Q: What chemical problem does this site on the ribonuclease P protein component from Prevotellaceae pose?

A: It mixes hydrophobic side chains with polar and charged ones, so a binder must cover the former while accommodating the latter. All structures and outcomes here are computed, not measured.

Q: The target sequence is MERTVHRLTFPKRERMVSQRQIDELFGGGHSSSLAAYPLRAVFLKKERQQGDSPVQLLISVPKKRFHHAVDRNRVKRQIREGWRSHQQVLREALPSDQQLLVALVWLSDQHLLTNEVENRVVSLIQRISEKL

The starting binder, our first template, is QEEEEGEELIDKAFELIFDLLDVFEAGSSEDTIKALEKILKKARKAGFPEKYVISLISFAIKILMELQEEEQQ

Backbone model:
Amino acid sequence: MERTVHRLTFPKRERMVSQRQIDELFGGGHSSSLAAYPLRAVFLKKERQQGDSPVQLLISVPKKRFHHAVDRNRVKRQIREGWRSHQQVLREALPSDQQLLVALVWLSDQHLLTNEVENRVVSLIQRISEKL
Amino acid sequence: QEEEEGEELIDKAFELIFDLLDVFEAGSSEDTIKALEKILKKARKAGFPEKYVISLISFAIKILMELQEEEQQ
Repeated sequence: MERTVHRLTFPKRERMVSQRQIDELFGGGHSSSLAAYPLRAVFLKKERQQGDSPVQLLISVPKKRFHHAVDRNRVKRQIREGWRSHQQVLREALPSDQQLLVALVWLSDQHLLTNEVENRVVSLIQRISEKL
Repeated sequence: QEEEEGEELIDKAFELIFDLLDVFEAGSSEDTIKALEKILKKARKAGFPEKYVISLISFAIKILMELQEEEQQ
């Protein structure tokens, strides 16, 4: 009858932080935007608070682009893998007292090959790091 | 209820942004105001404060201008 409480608490904490981070990302006009079609990045450098990751990634694959969750999750996994493999560039460029928020949004209703997605993620990472 | 809303907040923000882009890219029409009112109702249901929606509109305009510039090139 009992569930592991640990698994149920991860999403809540991330969502609460995500809402505040979304307000920062879109509020106040301080964020920047870069495109590597079919990805677009919205990003913001801010003061890091206790408990924050130095780099926080938010991924959006809108239902408008893919109606089925399996398709959206496939794209999200491709983006996360490219991000995980290359985000070190951002962590190294970022001062220790700052946090970088990055939202990546997918703008196509077509799938790409995994290496094609990775190329776009790498391009965005490099261009973001140049602006840090 | 359940946490199907976990990643959905960022998704809802971008859905609103792209709804705004669709309205702006469609050009001027008598229905633009009605489309914007519909988007505002959608944002309120998603839990976004009204001042947040103003920021989303400003951001959508910024993106539209960047897309038009990219198209010219």

What does mutating the binder from F to L at position 59 and I to E at position 63 do?

A: The modelled interaction gets stronger, and both mutations enter the template. The pose shifts. In helix 3, L59 keeps target V42, exchanging target F26 for S31, S32 and S33. Where I63 only packed against target R40, E63 forms a salt bridge and also hydrogen-bonds to target S33. That pairing plausibly helps, though neither mutation is isolated.

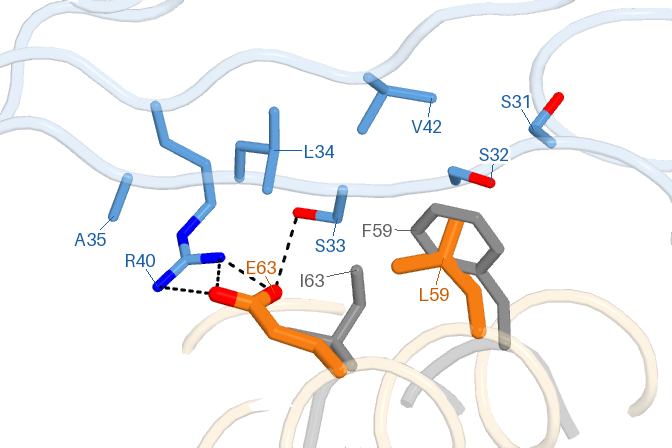
F to L at position 59 and I to E at position 63 near target S33, R40 and V42, with the old binder overlaid on the new pose, old side chains gray, new ones orange and target residues blue. In every panel, a dashed line is a polar contact in that particular model; a bond that most other predictions lack is treated as absent in the text.

Q: What about Y to F at position 52?

A: This is a poorer predicted binder, so Y52 stays. It lies against target D23, F26 and G27 and hydrogen-bonds to D23, whereas the variant cannot be placed reliably. The missing hydroxyl probably helps hold helix 3 in position.

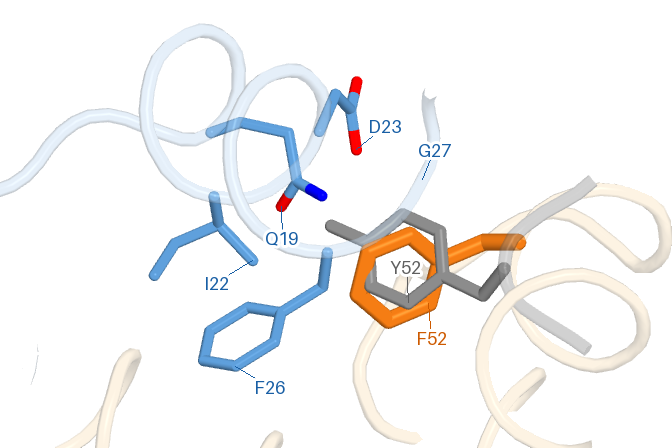
Y to F at position 52, beside target D23, F26 and G27.

Q: And S to R at position 58?

A: It comes out ahead in the prediction and is kept. S58 had no lasting contact, and R58 only grazes target G29. Binder K62 trades a hydrogen bond to the target S31 backbone for one to S32. These small changes do not clearly explain the gain.

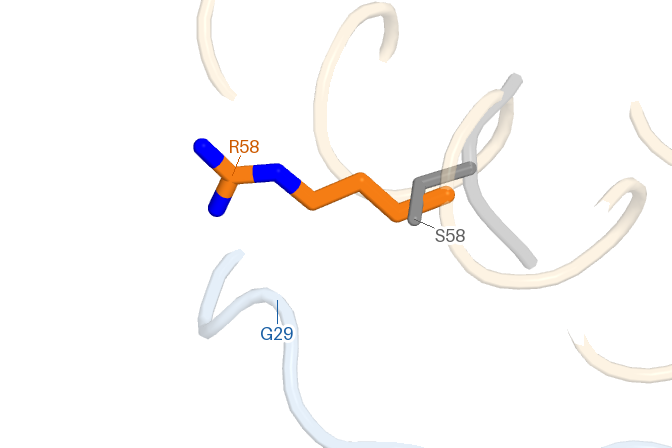
S to R at position 58, near target G29.

Q: How do F to D at position 18 and L to V at position 21 fare?

A: The design is expected to be a stronger binder and becomes the template. In helix 1, F18 lay against target R40 and L107. D18 keeps L107 and forms a salt bridge with R40, suggesting that this arginine favors acidic neighbors. Position 21 only brushes R40 either way.

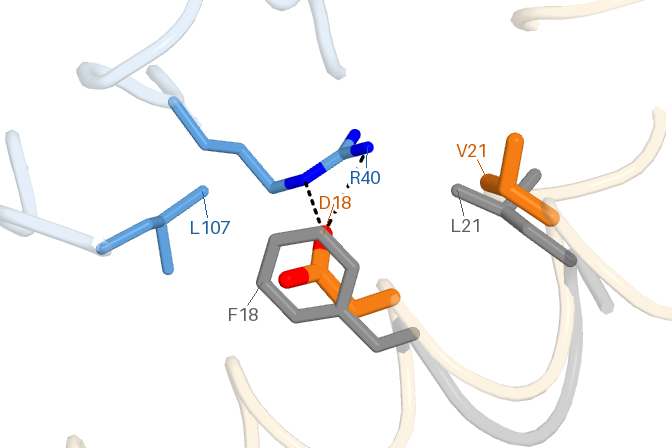
F to D at position 18 and L to V at position 21, with target R40 and L107.

Q: What about G to K at position 6, I to L at position 17 and E to R at position 70?

A: The combination is predicted to be beneficial and carries forward. G6 hardly reached target I22, while K6 rests on it and hydrogen-bonds to the target V17 backbone. L17 keeps target R40 but loses F26. Position 70 swaps a salt bridge with target K131 for one with E130, despite approaching the like-charged R127. The credit cannot be divided.

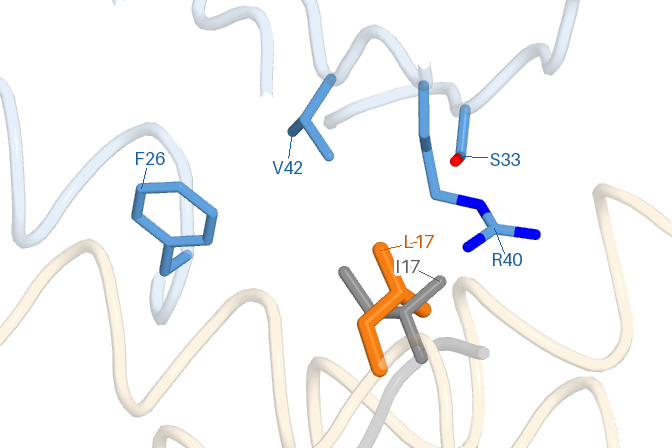
I to L at position 17, with target F26 and R40.

Q: And E to R at position 7, D to E at position 11 and A to Y at position 35?

A: This better predicted binder becomes the template. Yet position 7 loses its salt bridge with target K76, and position 11 keeps target P62 but loses a hydrogen bond to S60. Position 35, in helix 2, has no lasting target contact either way. The contacts leave the gain unexplained.

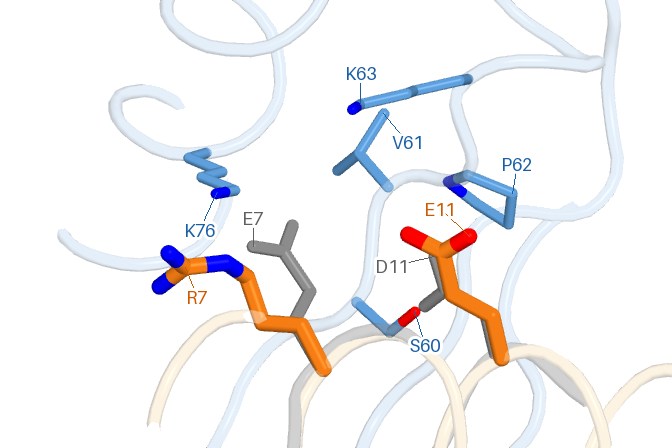
E to R at position 7 and D to E at position 11, with target S60, P62 and K76.

Q: What follows from A to V at position 13, K to H at position 51 and E to Y at position 63?

A: The modelled interaction gets much weaker, and the template stands. V13 still touches target F26. H51 rests on target G27, giving up K51's salt bridge with D23. Y63 lies along target S33 to A35, without E63's bonds to S33 and R40. The lost charge pairs are likely costs.

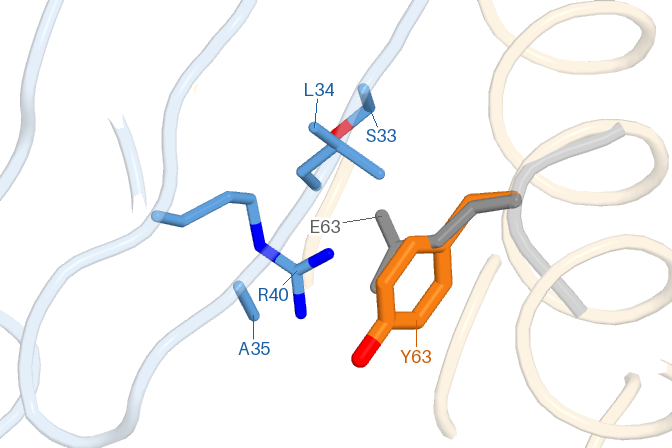
E to Y at position 63, with target S33, L34, A35 and R40.

Q: How about D to N at position 22 and L to E at position 67?

A: The pair comes out ahead in the prediction and is retained. Position 22 has no persistent contact before or after. L67 had none either, but E67 forms a salt bridge with target R127, the likelier source of the gain.

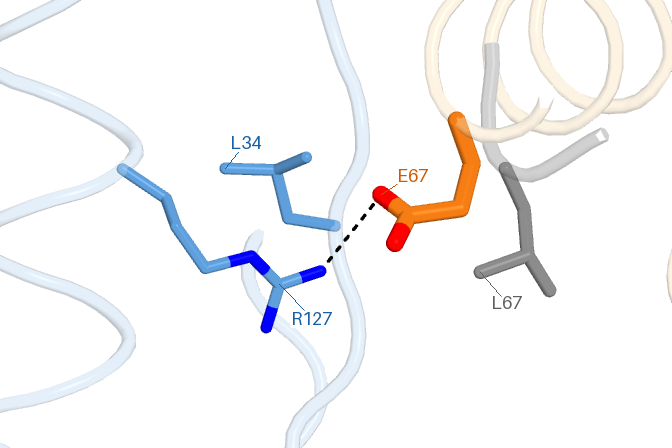
L to E at position 67, near target L34 and R127.

Q: And E to R at position 66 with E to Y at position 67?

A: They are predicted to be deleterious and are dropped. The glutamates paired with target K131 and R127, respectively. R66 hydrogen-bonds to the target S33 backbone but puts positive charge beside K131, and Y67 finds no stable partner. This basic patch seems to prefer acids.

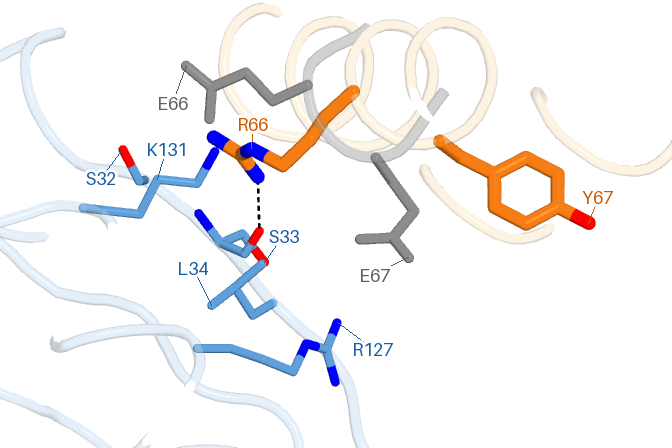
E to R at position 66 and E to Y at position 67, with target S33, R127 and K131.

Q: What about F to Y at position 14 and K to L at position 51?

A: The variant falls far behind in the prediction, leaving the template unchanged. F14 nestles among target F26, R40, V42 and A103 to V105, while K51 pairs with target D23. With no reliable binding arrangement for the variant, either mutation could be responsible.

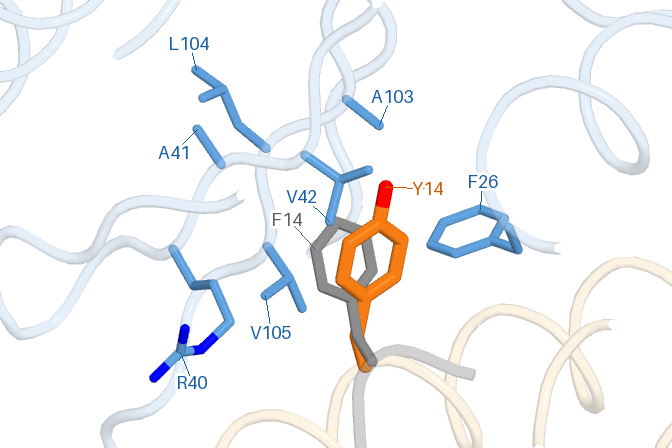
F to Y at position 14, overlaid on the earlier pose, with target F26, V42, A103 and V105.

Q: Suppose F to Y at position 14 comes with E to I at position 67?

A: That is a far poorer predicted binder, also discarded. Y14 keeps F14's neighbors and hydrogen-bonds to the backbone of target V42 and A103, but this may not repay burying a hydroxyl. I67 loses the salt bridge with target R127, and binder R70 loses its own with target E130, so tyrosine cannot take sole blame.

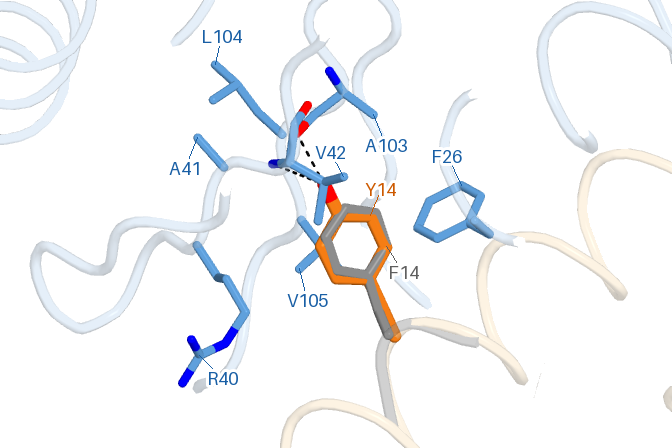
F to Y at position 14, among target F26, V42, A103 and V105.

Q: And F to L at position 14 with E to R at position 63?

A: The design is expected to be a much weaker binder and is set aside. L14 loses target R40 and L104, probably filling the pocket less well. R63 loses the hydrogen bond to target S33 and turns attraction to R40 into likely repulsion.

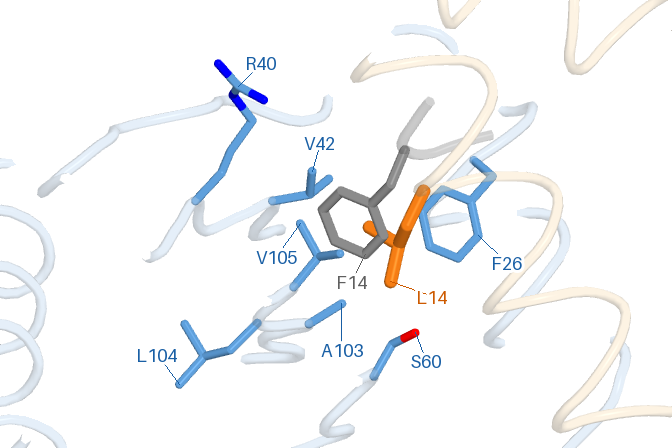
F to L at position 14, with target F26, R40, V42 and L104.

Q: What of A to R at position 13, Y to E at position 52 and L to F at position 59?

A: The trial comes out far behind in the prediction, so the template holds. No dependable pose emerges. Plausibly, arginine crowds target F26 where A13 fitted, and E52 repels target D23, Y52's hydrogen-bond partner. F59 was tolerated in the starting pose, so its role is unclear.

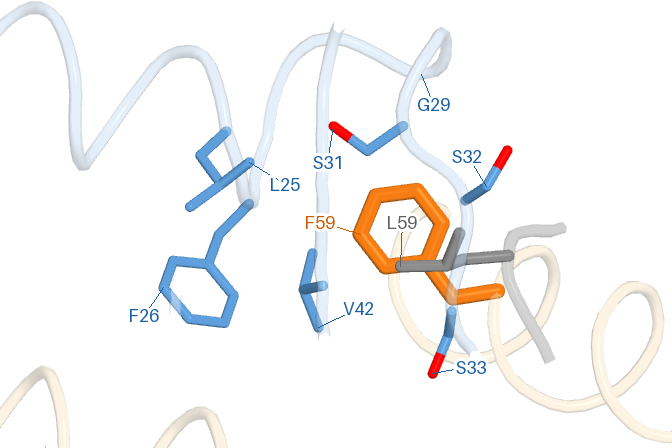
L to F at position 59, with target F26, S31, S33 and V42.

Q: How do E to Q at position 11 and L to A at position 59 compare?

A: The modelled interaction becomes far weaker, and neither is kept. Q11 touches target P62 as E11 did. A59, however, loses target S32 and V42 and only skims S31 and S33, probably leaving a gap that leucine filled.

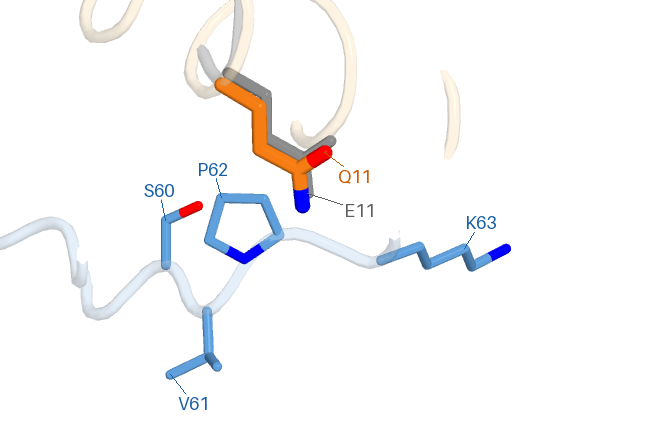
E to Q at position 11, with target S60, P62 and K63.

Q: And V to M at position 21?

A: It is predicted to be deleterious, so V21 remains. Both residues merely graze target R40. Elsewhere, binder F14 loses target R40 and binder L56 loses target F26, hinting at an indirect disturbance.

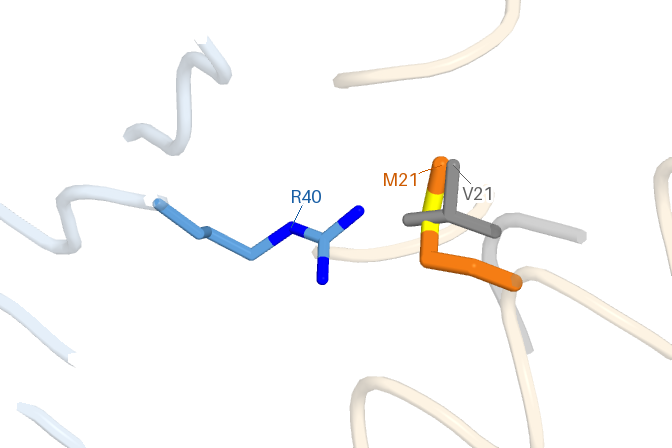
V to M at position 21, near target R40.

Q: What about L to M at position 17, K to E at position 62 and R to K at position 70?

A: This is expected to be a weaker binder and is not adopted. M17 adds target V42 to its R40 contact, but E62 lacks K62's hydrogen bonds to target S31 and S32. K70 loses the salt bridge with target E130 while staying near positive R127. Those losses may outweigh the added packing.

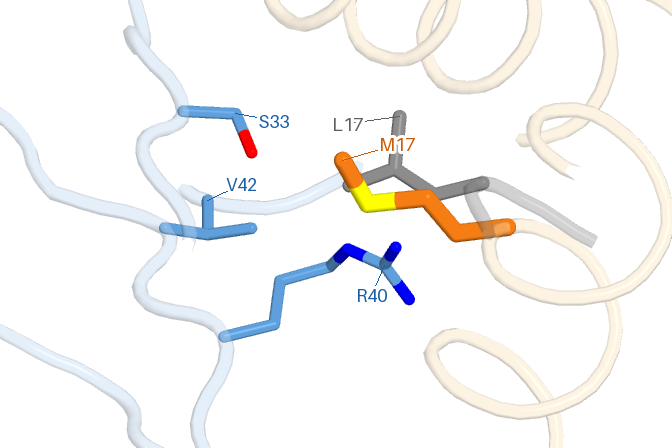
L to M at position 17, with target R40 and V42.

Q: Which design is best overall?

A: The template formed by D to N at position 22 and L to E at position 67 is a far better predicted binder than the start, with a confidently modelled interface. Its sequence is QEEEEKRELIEKAFELLDDLVNVFEAGSSEDTIKYLEKILKKARKAGFPEKYVISLIRLAIKELMEEQEREQQ

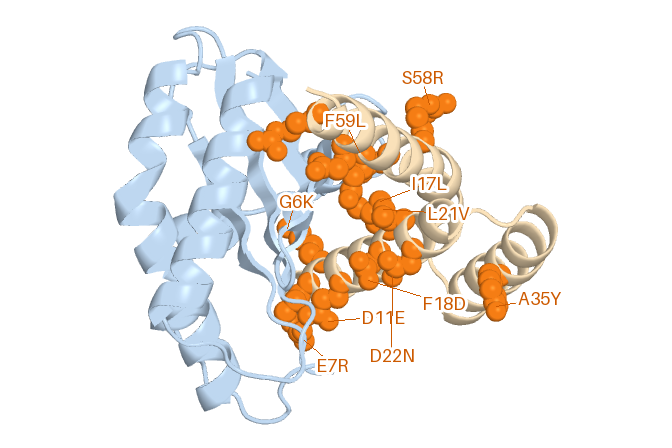
The final complex, with the target pale blue, the binder pale orange and side chains that differ from the start as orange spheres.

Q: What does this target want from a binder?

A: The predictions favor a hydrophobic center: binder F14 and L59 against target V42, with I10, A13, F14 and L56 around target F26. At the rim, they favor acids at binder positions 18 and 63 for target R40, at 66 for K131 and at 67 for R127. Binder K51 and the Y52 hydroxyl suit target D23, K62 suits S31 and S32, and R70 suits E130.

They disfavor losing that hydroxyl or lengthening V21 to methionine. Less certainly, because these mutations come in groups, they disfavor replacing F14, shrinking L59, or putting arginine at binder positions 63 and 66, opposite the target's positive charges.